The target is a bacterial HTH TetR-type domain-containing protein, with this sequence: MNASEKIKRKFIKVLVSLMEQEQLDRITVTEIVDACEVTRPTFYRHFKDKYDLVNWYFDILAQKSFRQMGVSLSLREGLITKFRLMMEEKIFFTSAFSSSAQNCLIDYDYECIYQFYKDVIHKKGDGLLTPEIDFLLRMYCHGSICMTAEWTKNRMPLTPEEMADLLIAAMPPGLYELLKDL

The starting design is a 69-residue minibinder: GLYTIDELDAADFSDDEYFRVFRRQFGLSPDDAELAVMLVQDGTPIDSVFRNVADDDDDKAERLRRRAQ

Backbone model:
């Protein structure tokens, strides 16, 4: 593990520890760097702010889950894996999903999921991402993230399998036909 | 070793000079030496640099400190 990655992982470990006692919006970069015994310049060489750190960690989890759809995982398996990882990182997601700050995780998760599915549809054929399909995709991604945030806020009452099955069932038929064979 | 902790805290070495010291005097791996150089150039005190490259293992950090005596 290179120096940059090692320090970034220490930042996220410390942040999750701080999240046990403070909401994300109240945690400061100074608290993070002090707990890591490094300096503010070291933090800012890697991240613009604490939300950038949060989103970076989410990217790692996304690479192990929904970004593997159509590669090592099916559509269903990718969703199950995402929700399983979210359950394993419950403190992280509970705190991060409570924020509505600029650059917050909820907005970033939407952008990542939307861009992922958009790229999948584009790769199937240039003409398949019609304005109508794009409307359905944007609506579905917004609803999906909203229900994911609600699930997290309510202490994750459904299993990853139940969440995945419900979200697949919620896909509009036109969108489902494009994504079902991932 | 070539340098004490106080000398390293007071030093203003280039990246290459710090890298050689961390590699040769302290026996750090190339990756750990690179981390140490980054931290010291950003103003991290040497004792904290040792704790960071030792992953907060107090025994490993103390072994590094001893190489500066």
């Amino acid at each position: 593990m290179n120096a940059s990655e090692k320090i970034k992982r220490k930042f996220i470990k410390v942040l999750v520890s701080l999240m046990e006692q403070e909401q994300l919006d109240r945690i400061t970069v100074t608290e993070i760097v002090d707990a890591c015994e490094v300096t503010r310049p070291t933090f800012y060489r890697h991240f613009k702010d604490k939300y950038d750190l949060v989103n970076w960690y989410f990217d790692i989890l996304a690479q192990k889950s929904f970004r593997q759809m159509g590669v090592s995982l099916s559509l269903r398996e990718g969703l199950i894996t995402k929700f399983r990882l979210m359950m394993e990182e419950k403190i992280f997601f509970t705190s991060a999903f409570s924020s509505s700050a600029q650059n917050c995780l909820i907005d970033y998760d939407y952008e990542c999921i939307y861009q992922f599915y958009k790229d999948v549809i584009h790769k199937k054929g240039d003409g398949l991402l019609t304005p109508e399909i794009d409307f359905l995709l944007r609506m579905y991604c917004h609803g999906s993230i909203c229900m994911t945030a609600e699930w997290t806020k309510n202490r994750m009452p459904l299993t990853p399998e139940e969440m995945a099955d419900l979200l697949i069932a919620a896909m509009p038929p036109g969108l489902y036909e494009l994504l079902k064979d991932l | 070793g070539l340098y004490t902790i106080d000398e390293l805290d007071a030093a203003d070495f280039s990246d290459d000079e710090y890298f050689r010291v961390f590699r040769r005097q302290f026996g750090l791996s190339p990756d750990d030496a690179e981390l140490a150089v980054m931290l010291v150039q950003d103003g991290t005190p040497i004792d904290s640099v040792f704790r960071n490259v030792a992953d907060d293992d107090d025994d490993k950090a103390e072994r590094l400190r001893r190489r500066a005596q």

The site joins the target's N-terminal helix, including Ala3, Lys6, Ile7 and Lys10, with the stretch from Cys36 to His46. The binder faces it with helices 3 and 4 and the loop that follows. Nothing here has been assayed: the structures and every effect on binding are model predictions. Each round is compared with the reference, the best design so far.

We begin with Asp31Tyr + Leu35Asn, both in binder helix 3. Asp31 grazes the target's Met1, Asn2 and Ala3, while Leu35 packs against Ala3 and Lys6. My guess from the modelling is that the pair greatly weakens binding. The variant has no reliable pose, so there are no new contacts to read. A short polar amide seems a poor substitute for leucine against a methyl group and a lysine stem, though the bulky tyrosine could also be responsible.

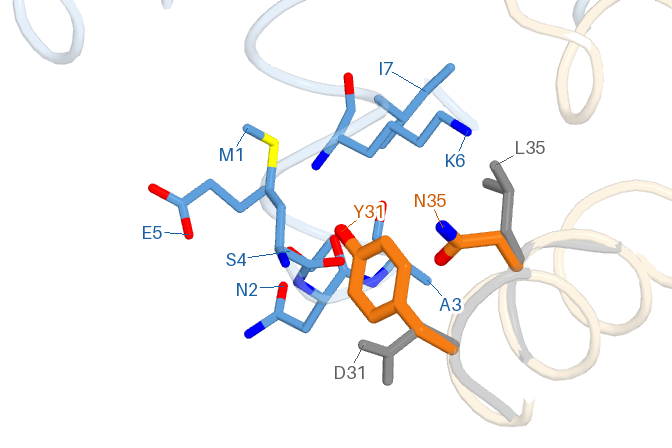
Leu35Asn + Asp31Tyr overlaid on the reference pose near target Met1 through Ile7, with old side chains gray, new ones orange and target residues blue. The close-ups each come from a single predicted structure, whose polar contacts are dashed; the description keeps to bonds found in a majority of the models.

Next comes Arg51Lys + Val53Ile, in helix 4. Arg51 lies against the target's Glu37 and forms a salt bridge with it; Val53 just brushes Lys6. This variant is predicted to bind the target far worse, and cannot be placed with confidence. Lysine keeps the charge but lacks arginine's flat, multi-pronged guanidinium, which may matter at Glu37, although the two swaps are not separated here.

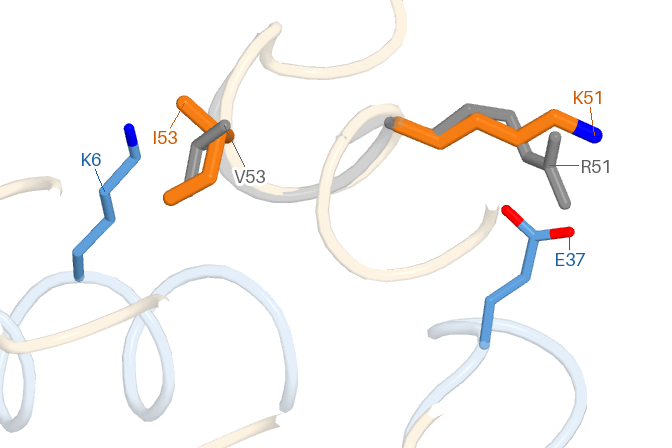
Arg51Lys + Val53Ile overlaid on the reference pose, with target Lys6 and Glu37.

Val53Ser + Asp56Ser changes that same valine and a loop aspartate, which pairs with target Lys10 but also sits near the like-charged Glu37. Predicted engagement of the target wanes sharply, and no dependable pose emerges. Serine gives up the salt bridge at one position and hydrophobic bulk at the other; the valine may be helping to hold the binder's own helices together.

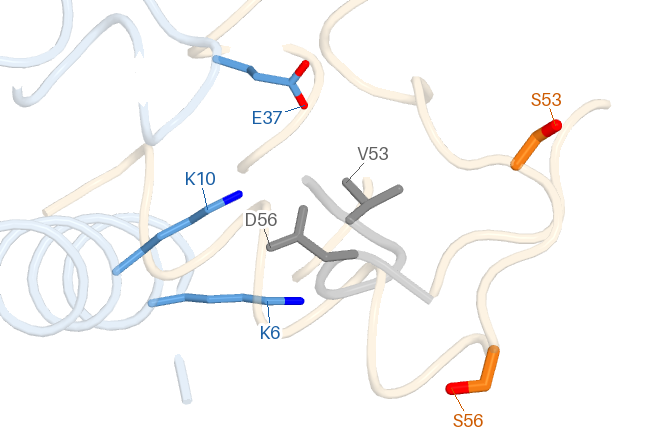
Asp56Ser + Val53Ser overlaid on the reference pose, with target Lys6, Lys10 and Glu37.

In Met38Gln + Gly43Thr, the binder's methionine starts out packed against target Ile7 and Arg45, and the loop glycine makes glancing contact with Thr39. In this variant, the modelled interaction is severely weakened, leaving the docking uncertain. Glutamine has roughly methionine's reach but a polar tip, and threonine may not tolerate a turn that suits glycine. Either could explain it.

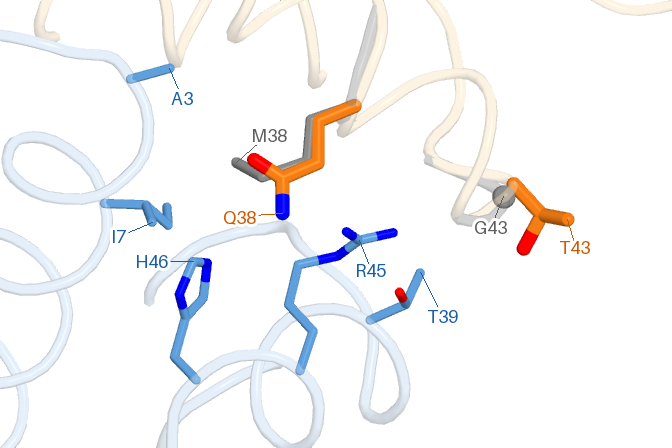
Met38Gln + Gly43Thr overlaid on the reference pose, with target Ala3, Ile7, Thr39, Arg45 and His46.

Asp42Thr + Asp56Ala replaces two binder acids. Asp42, at the end of helix 3, makes a backbone hydrogen bond with target Thr39, packs on Pro41 and Thr42, hydrogen-bonds to Thr42 and pairs with Arg45. Asp56 still pairs with Lys10. With these swaps, the binder is expected to hold the target far less avidly, and its position is unresolved. I suspect mainly Asp42, since threonine cannot reproduce that charged network, but both acids go at once.

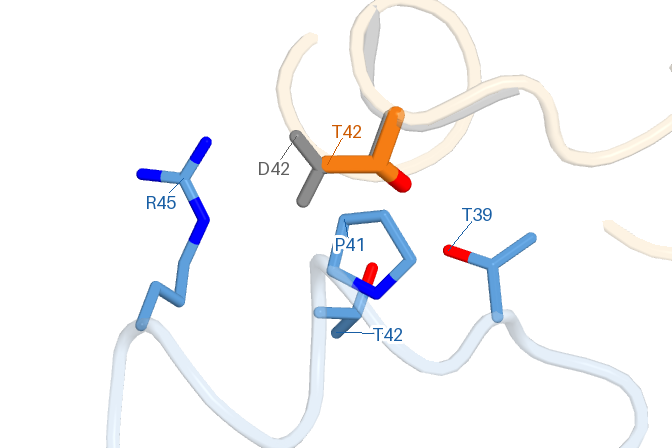
Asp42Thr overlaid on the reference pose, with target Thr39, Pro41, Thr42 and Arg45.

Leu35Val then changes only the leucine resting on target Ala3 and Lys6. My reading of the prediction is that it greatly weakens binding, again without a credible pose. This time the effect belongs to one position. Valine is hydrophobic too, but shorter and less comfortable in a helix. Like asparagine, it probably fails to supply leucine's nonpolar reach.

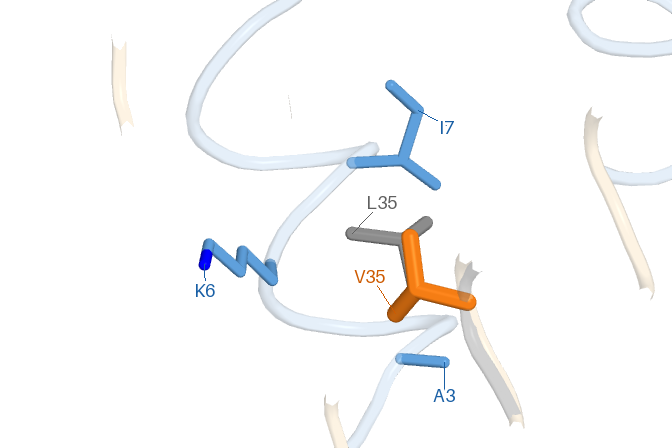
Leu35Val overlaid on the reference pose, with target Ala3, Lys6 and Ile7.

Phe19Tyr + Asp47Glu alters binder helices 2 and 4, where neither residue has a lasting contact with the target. The variant probably binds better, by the calculation, and becomes the reference. Neither new side chain settles against the target, so contacts do not explain the gain. Glutamate favors helices more than aspartate does, which might steady helix 4, but neither swap can be credited alone.

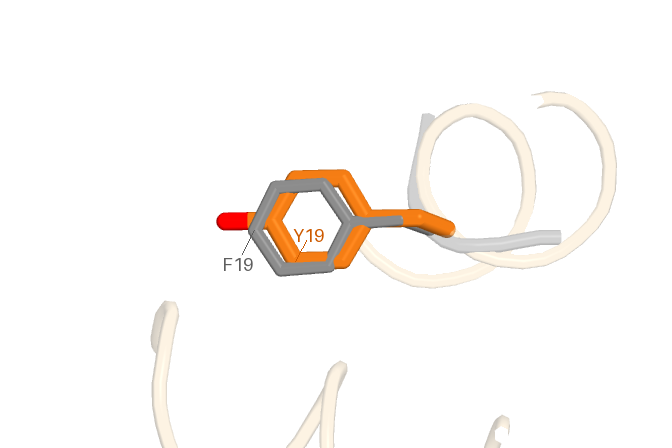
Phe19Tyr + Asp47Glu, shown at Tyr19, with no target residue near enough to draw.

On that background comes Glu34Ala + Val53Ile. Binder Glu34 now only skims target Ala3, and Val53 skims Lys6. Computed engagement wanes, and the reference stands. Ala34 is out of contact, Ile53 touches Lys6 as lightly as before, and the binder's Asp55 loses its salt bridge with Lys6, perhaps through a small shift of the loop. A pose survives with Ile53, hinting that Arg51Lys did more of the earlier damage, though the backgrounds differ.

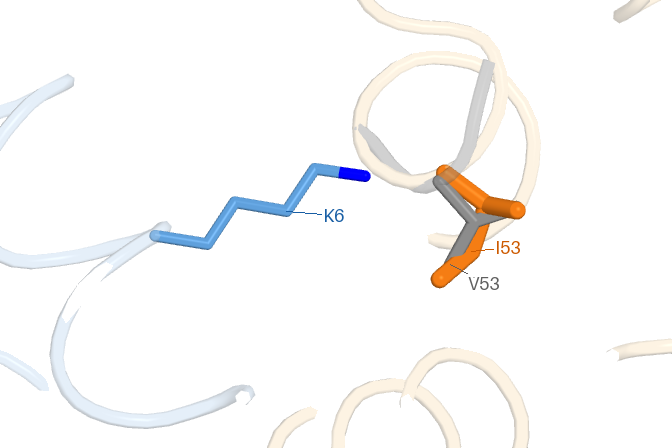
Val53Ile beside target Lys6.

Asp32Arg + Gly43Glu changes the helix 3 aspartate that pairs with target Lys6, along with the glycine beside Thr39. Here the predicted interaction is greatly weakened, with no trustworthy placement. Arginine would turn attraction to Lys6 into repulsion. However, both variants that replace Gly43 fare badly, so the turn may contribute too.

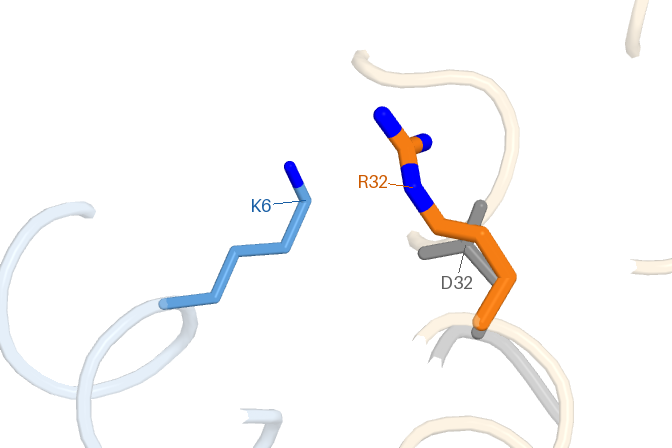
Asp32Arg with target Lys6.

Leu35Lys + Leu39Glu puts charges in place of two binder leucines, one against target Ala3 and Lys6, the other against Val38. With these, the model suggests, the binder grips far less avidly, and it finds no convincing pose. Burying charges against nonpolar surface is costly, and Lys35 would also approach Lys6. That fits the other results at position 35, while leaving Leu39's own share unknown.

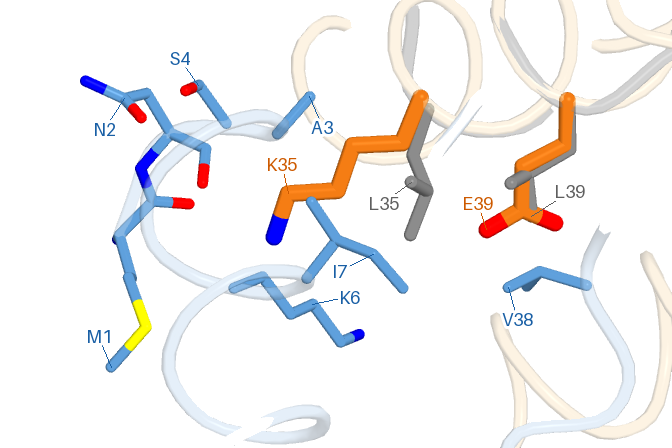
Leu35Lys + Leu39Glu overlaid on the reference pose, with target Met1 through Ser4, Lys6, Ile7 and Val38.

Ala61Leu is a single swap in helix 5, at a residue with no persistent target contact. My guess, going by the model, is that it strengthens binding, and it is carried forward. Leu61 also stays off the target. Meanwhile the salt bridges from binder Asp55 to Lys6 and Asp56 to Lys10 disappear, as does Asp56's unfavorable approach to Glu37. Leucine may improve internal packing and reposition the loop. Those particular salt bridges appear dispensable.

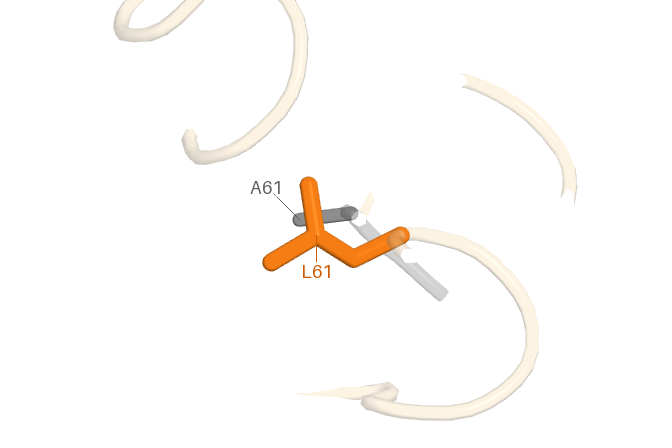
Ala61Leu, with no target residue near enough to draw.

Leu2Asn + Gln41Ser changes the binder's N-terminal loop and helix 3, neither residue being in steady touch with the target. This variant is predicted to bind better and takes over as the reference. Asn2 remains away from the interface, and Ser41 lightly touches target Arg45. A small polar neighbor might suit the Asp42 pairing with Arg45, but so faint a contact explains little, and Asn2 may contribute.

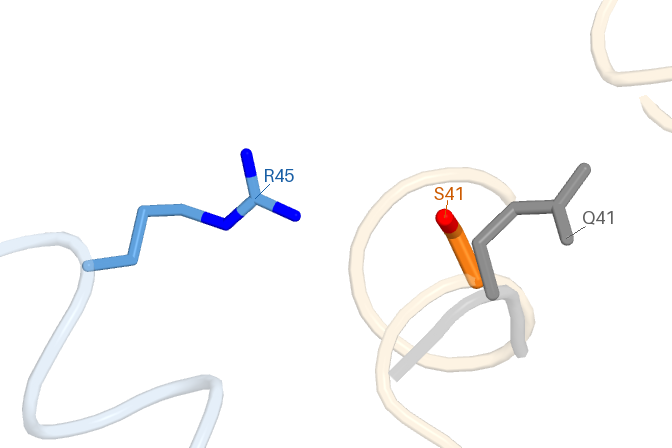
Gln41Ser beside target Arg45.

Next is Gly1Ser + Met38Glu. Gly1 is clear of the target, whereas Met38 now packs on Ala3, Arg45 and His46. Modelled engagement falls steeply. Ser1 makes no lasting contact. Glu38 still lies against Arg45 and hydrogen-bonds to His46, but no longer packs on Ala3, which binder Glu34 picks up. Binder Asn52 also loses its hydrogen bond to the Glu37 backbone. Taken with the glutamine variant, this suggests that position 38 needs a nonpolar side chain, even with an arginine close by.

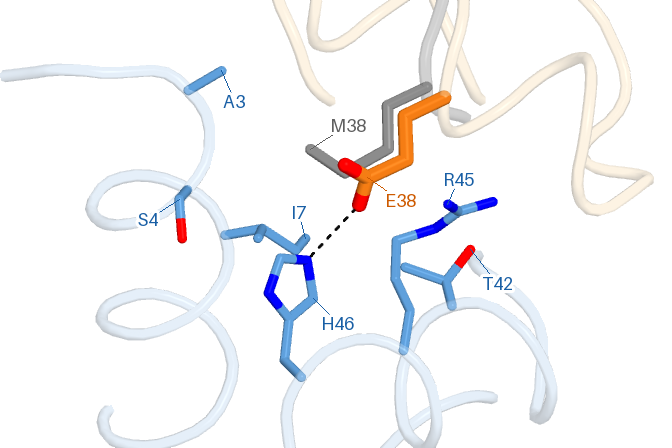
Met38Glu among target Ala3, Ser4, Ile7, Thr42, Arg45 and His46.

Asp42Glu + Arg51Glu lengthens the acid that engages target Thr39, Pro41, Thr42 and Arg45, and reverses the charge paired with Glu37. In this variant, the computed interaction is drastically weakened, and the binding mode is uncertain. Glu51 would repel Glu37, while an extra methylene at 42 could push the carboxylate out of register. Either might be enough.

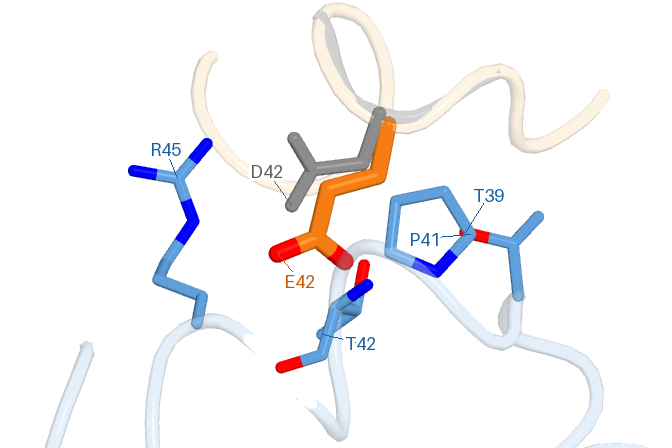
Asp42Glu overlaid on the reference pose, with target Thr39, Pro41, Thr42 and Arg45.

Ser41Ala + Asp55Gly replaces the serine that brushes target Arg45 and a loop aspartate that no longer has a steady partner. With this pair, the binder may well hold on less avidly, the prediction says. Neither new residue keeps in contact with the target, although binder Asp31 now packs against target Asn2. Losing the serine hydroxyl could matter, as could loosening the loop with glycine or removing negative charge near a lysine-rich helix.

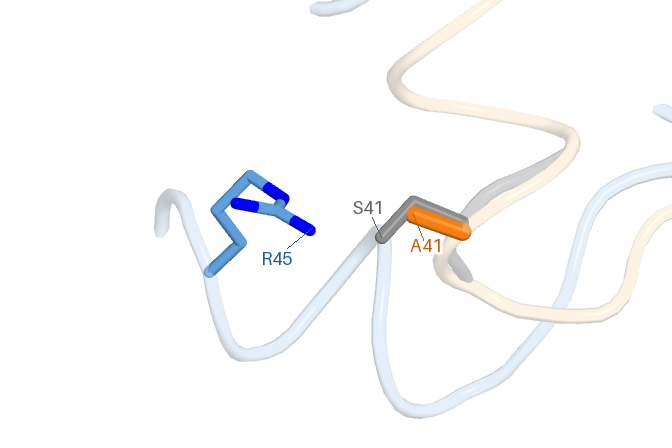
Ser41Ala beside target Arg45.

Ser41Arg + Pro45Ser revisits the serine beside target Arg45, together with a binder loop proline that stays off the target. I expect from the model that this weakens binding. Arg41 only grazes Arg45, Ser45 gains no stable contact, and binder Met38 slips off Ala3. Neighboring positive charges and a less rigid loop are both plausible causes. Both replacements of Ser41 are consistent with a preference for a small polar residue, but neither isolates it.

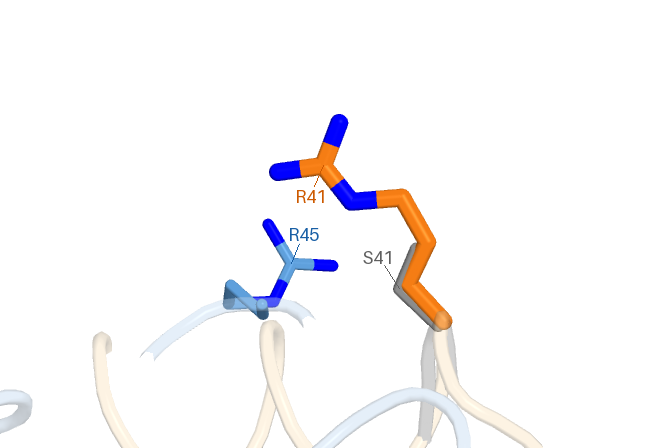
Ser41Arg beside target Arg45.

Leu28Met changes the loop before binder helix 3, where the leucine has no regular target contact. The variant probably binds worse, as modelled, and is not kept. Met28 stays off the target as well, so the interface offers no explanation; the more flexible methionine may pack less well within the binder.

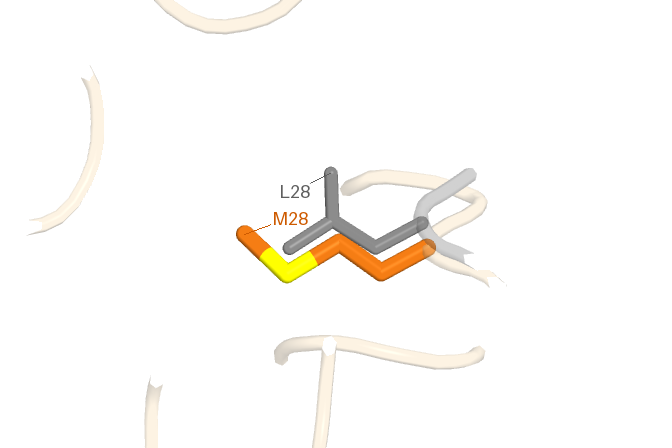
Leu28Met, with no target residue near enough to draw.

The best design overall therefore carries Leu2Asn + Phe19Tyr + Gln41Ser + Asp47Glu + Ala61Leu. It has a confidently modelled interface and is predicted to bind far better than the start, although none of these swaps makes a substantial target contact.

Its sequence is: GNYTIDELDAADFSDDEYYRVFRRQFGLSPDDAELAVMLVSDGTPIESVFRNVADDDDDKLERLRRRAQ

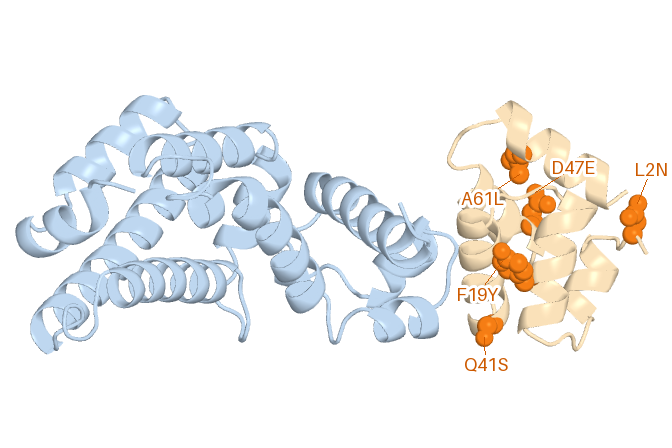
The final complex, with the target pale blue, the binder pale orange and side chains that differ from the start as orange spheres.

For this target, the predictions favor a nonpolar strip on binder helix 3: Leu35 on Ala3, Met38 against Ala3, Arg45 and His46, and Leu39 on Val38. Leu35 has the most direct evidence, since even valine alone is costly. The strip is flanked by acids, with Asp32 meeting Lys6 and the short Asp42 fitting among Thr39, Pro41, Thr42 and Arg45.

On helix 4, the favored design surrounds target Glu37 with hydrogen-bond donors. Arg51 supplies the salt bridge, Ser48 a hydrogen bond, and Asn52 reaches the backbone of Cys36 and Glu37 as well as Lys10. Ser48 and Asn52 are never swapped, so their importance is inferred from structure alone. The following loop seems freer to change partners, with Asp56 ending up paired with Lys13.

The predictions argue against polar or shortened side chains in the nonpolar strip and against like charges facing Lys6 or Glu37. They also urge caution in replacing Asp42, Arg51 or Gly43, although that evidence comes from paired swaps. What they favor is preserving this contact face while exploring the positions behind and beside it, where even a mild swap can shift predicted binding either way.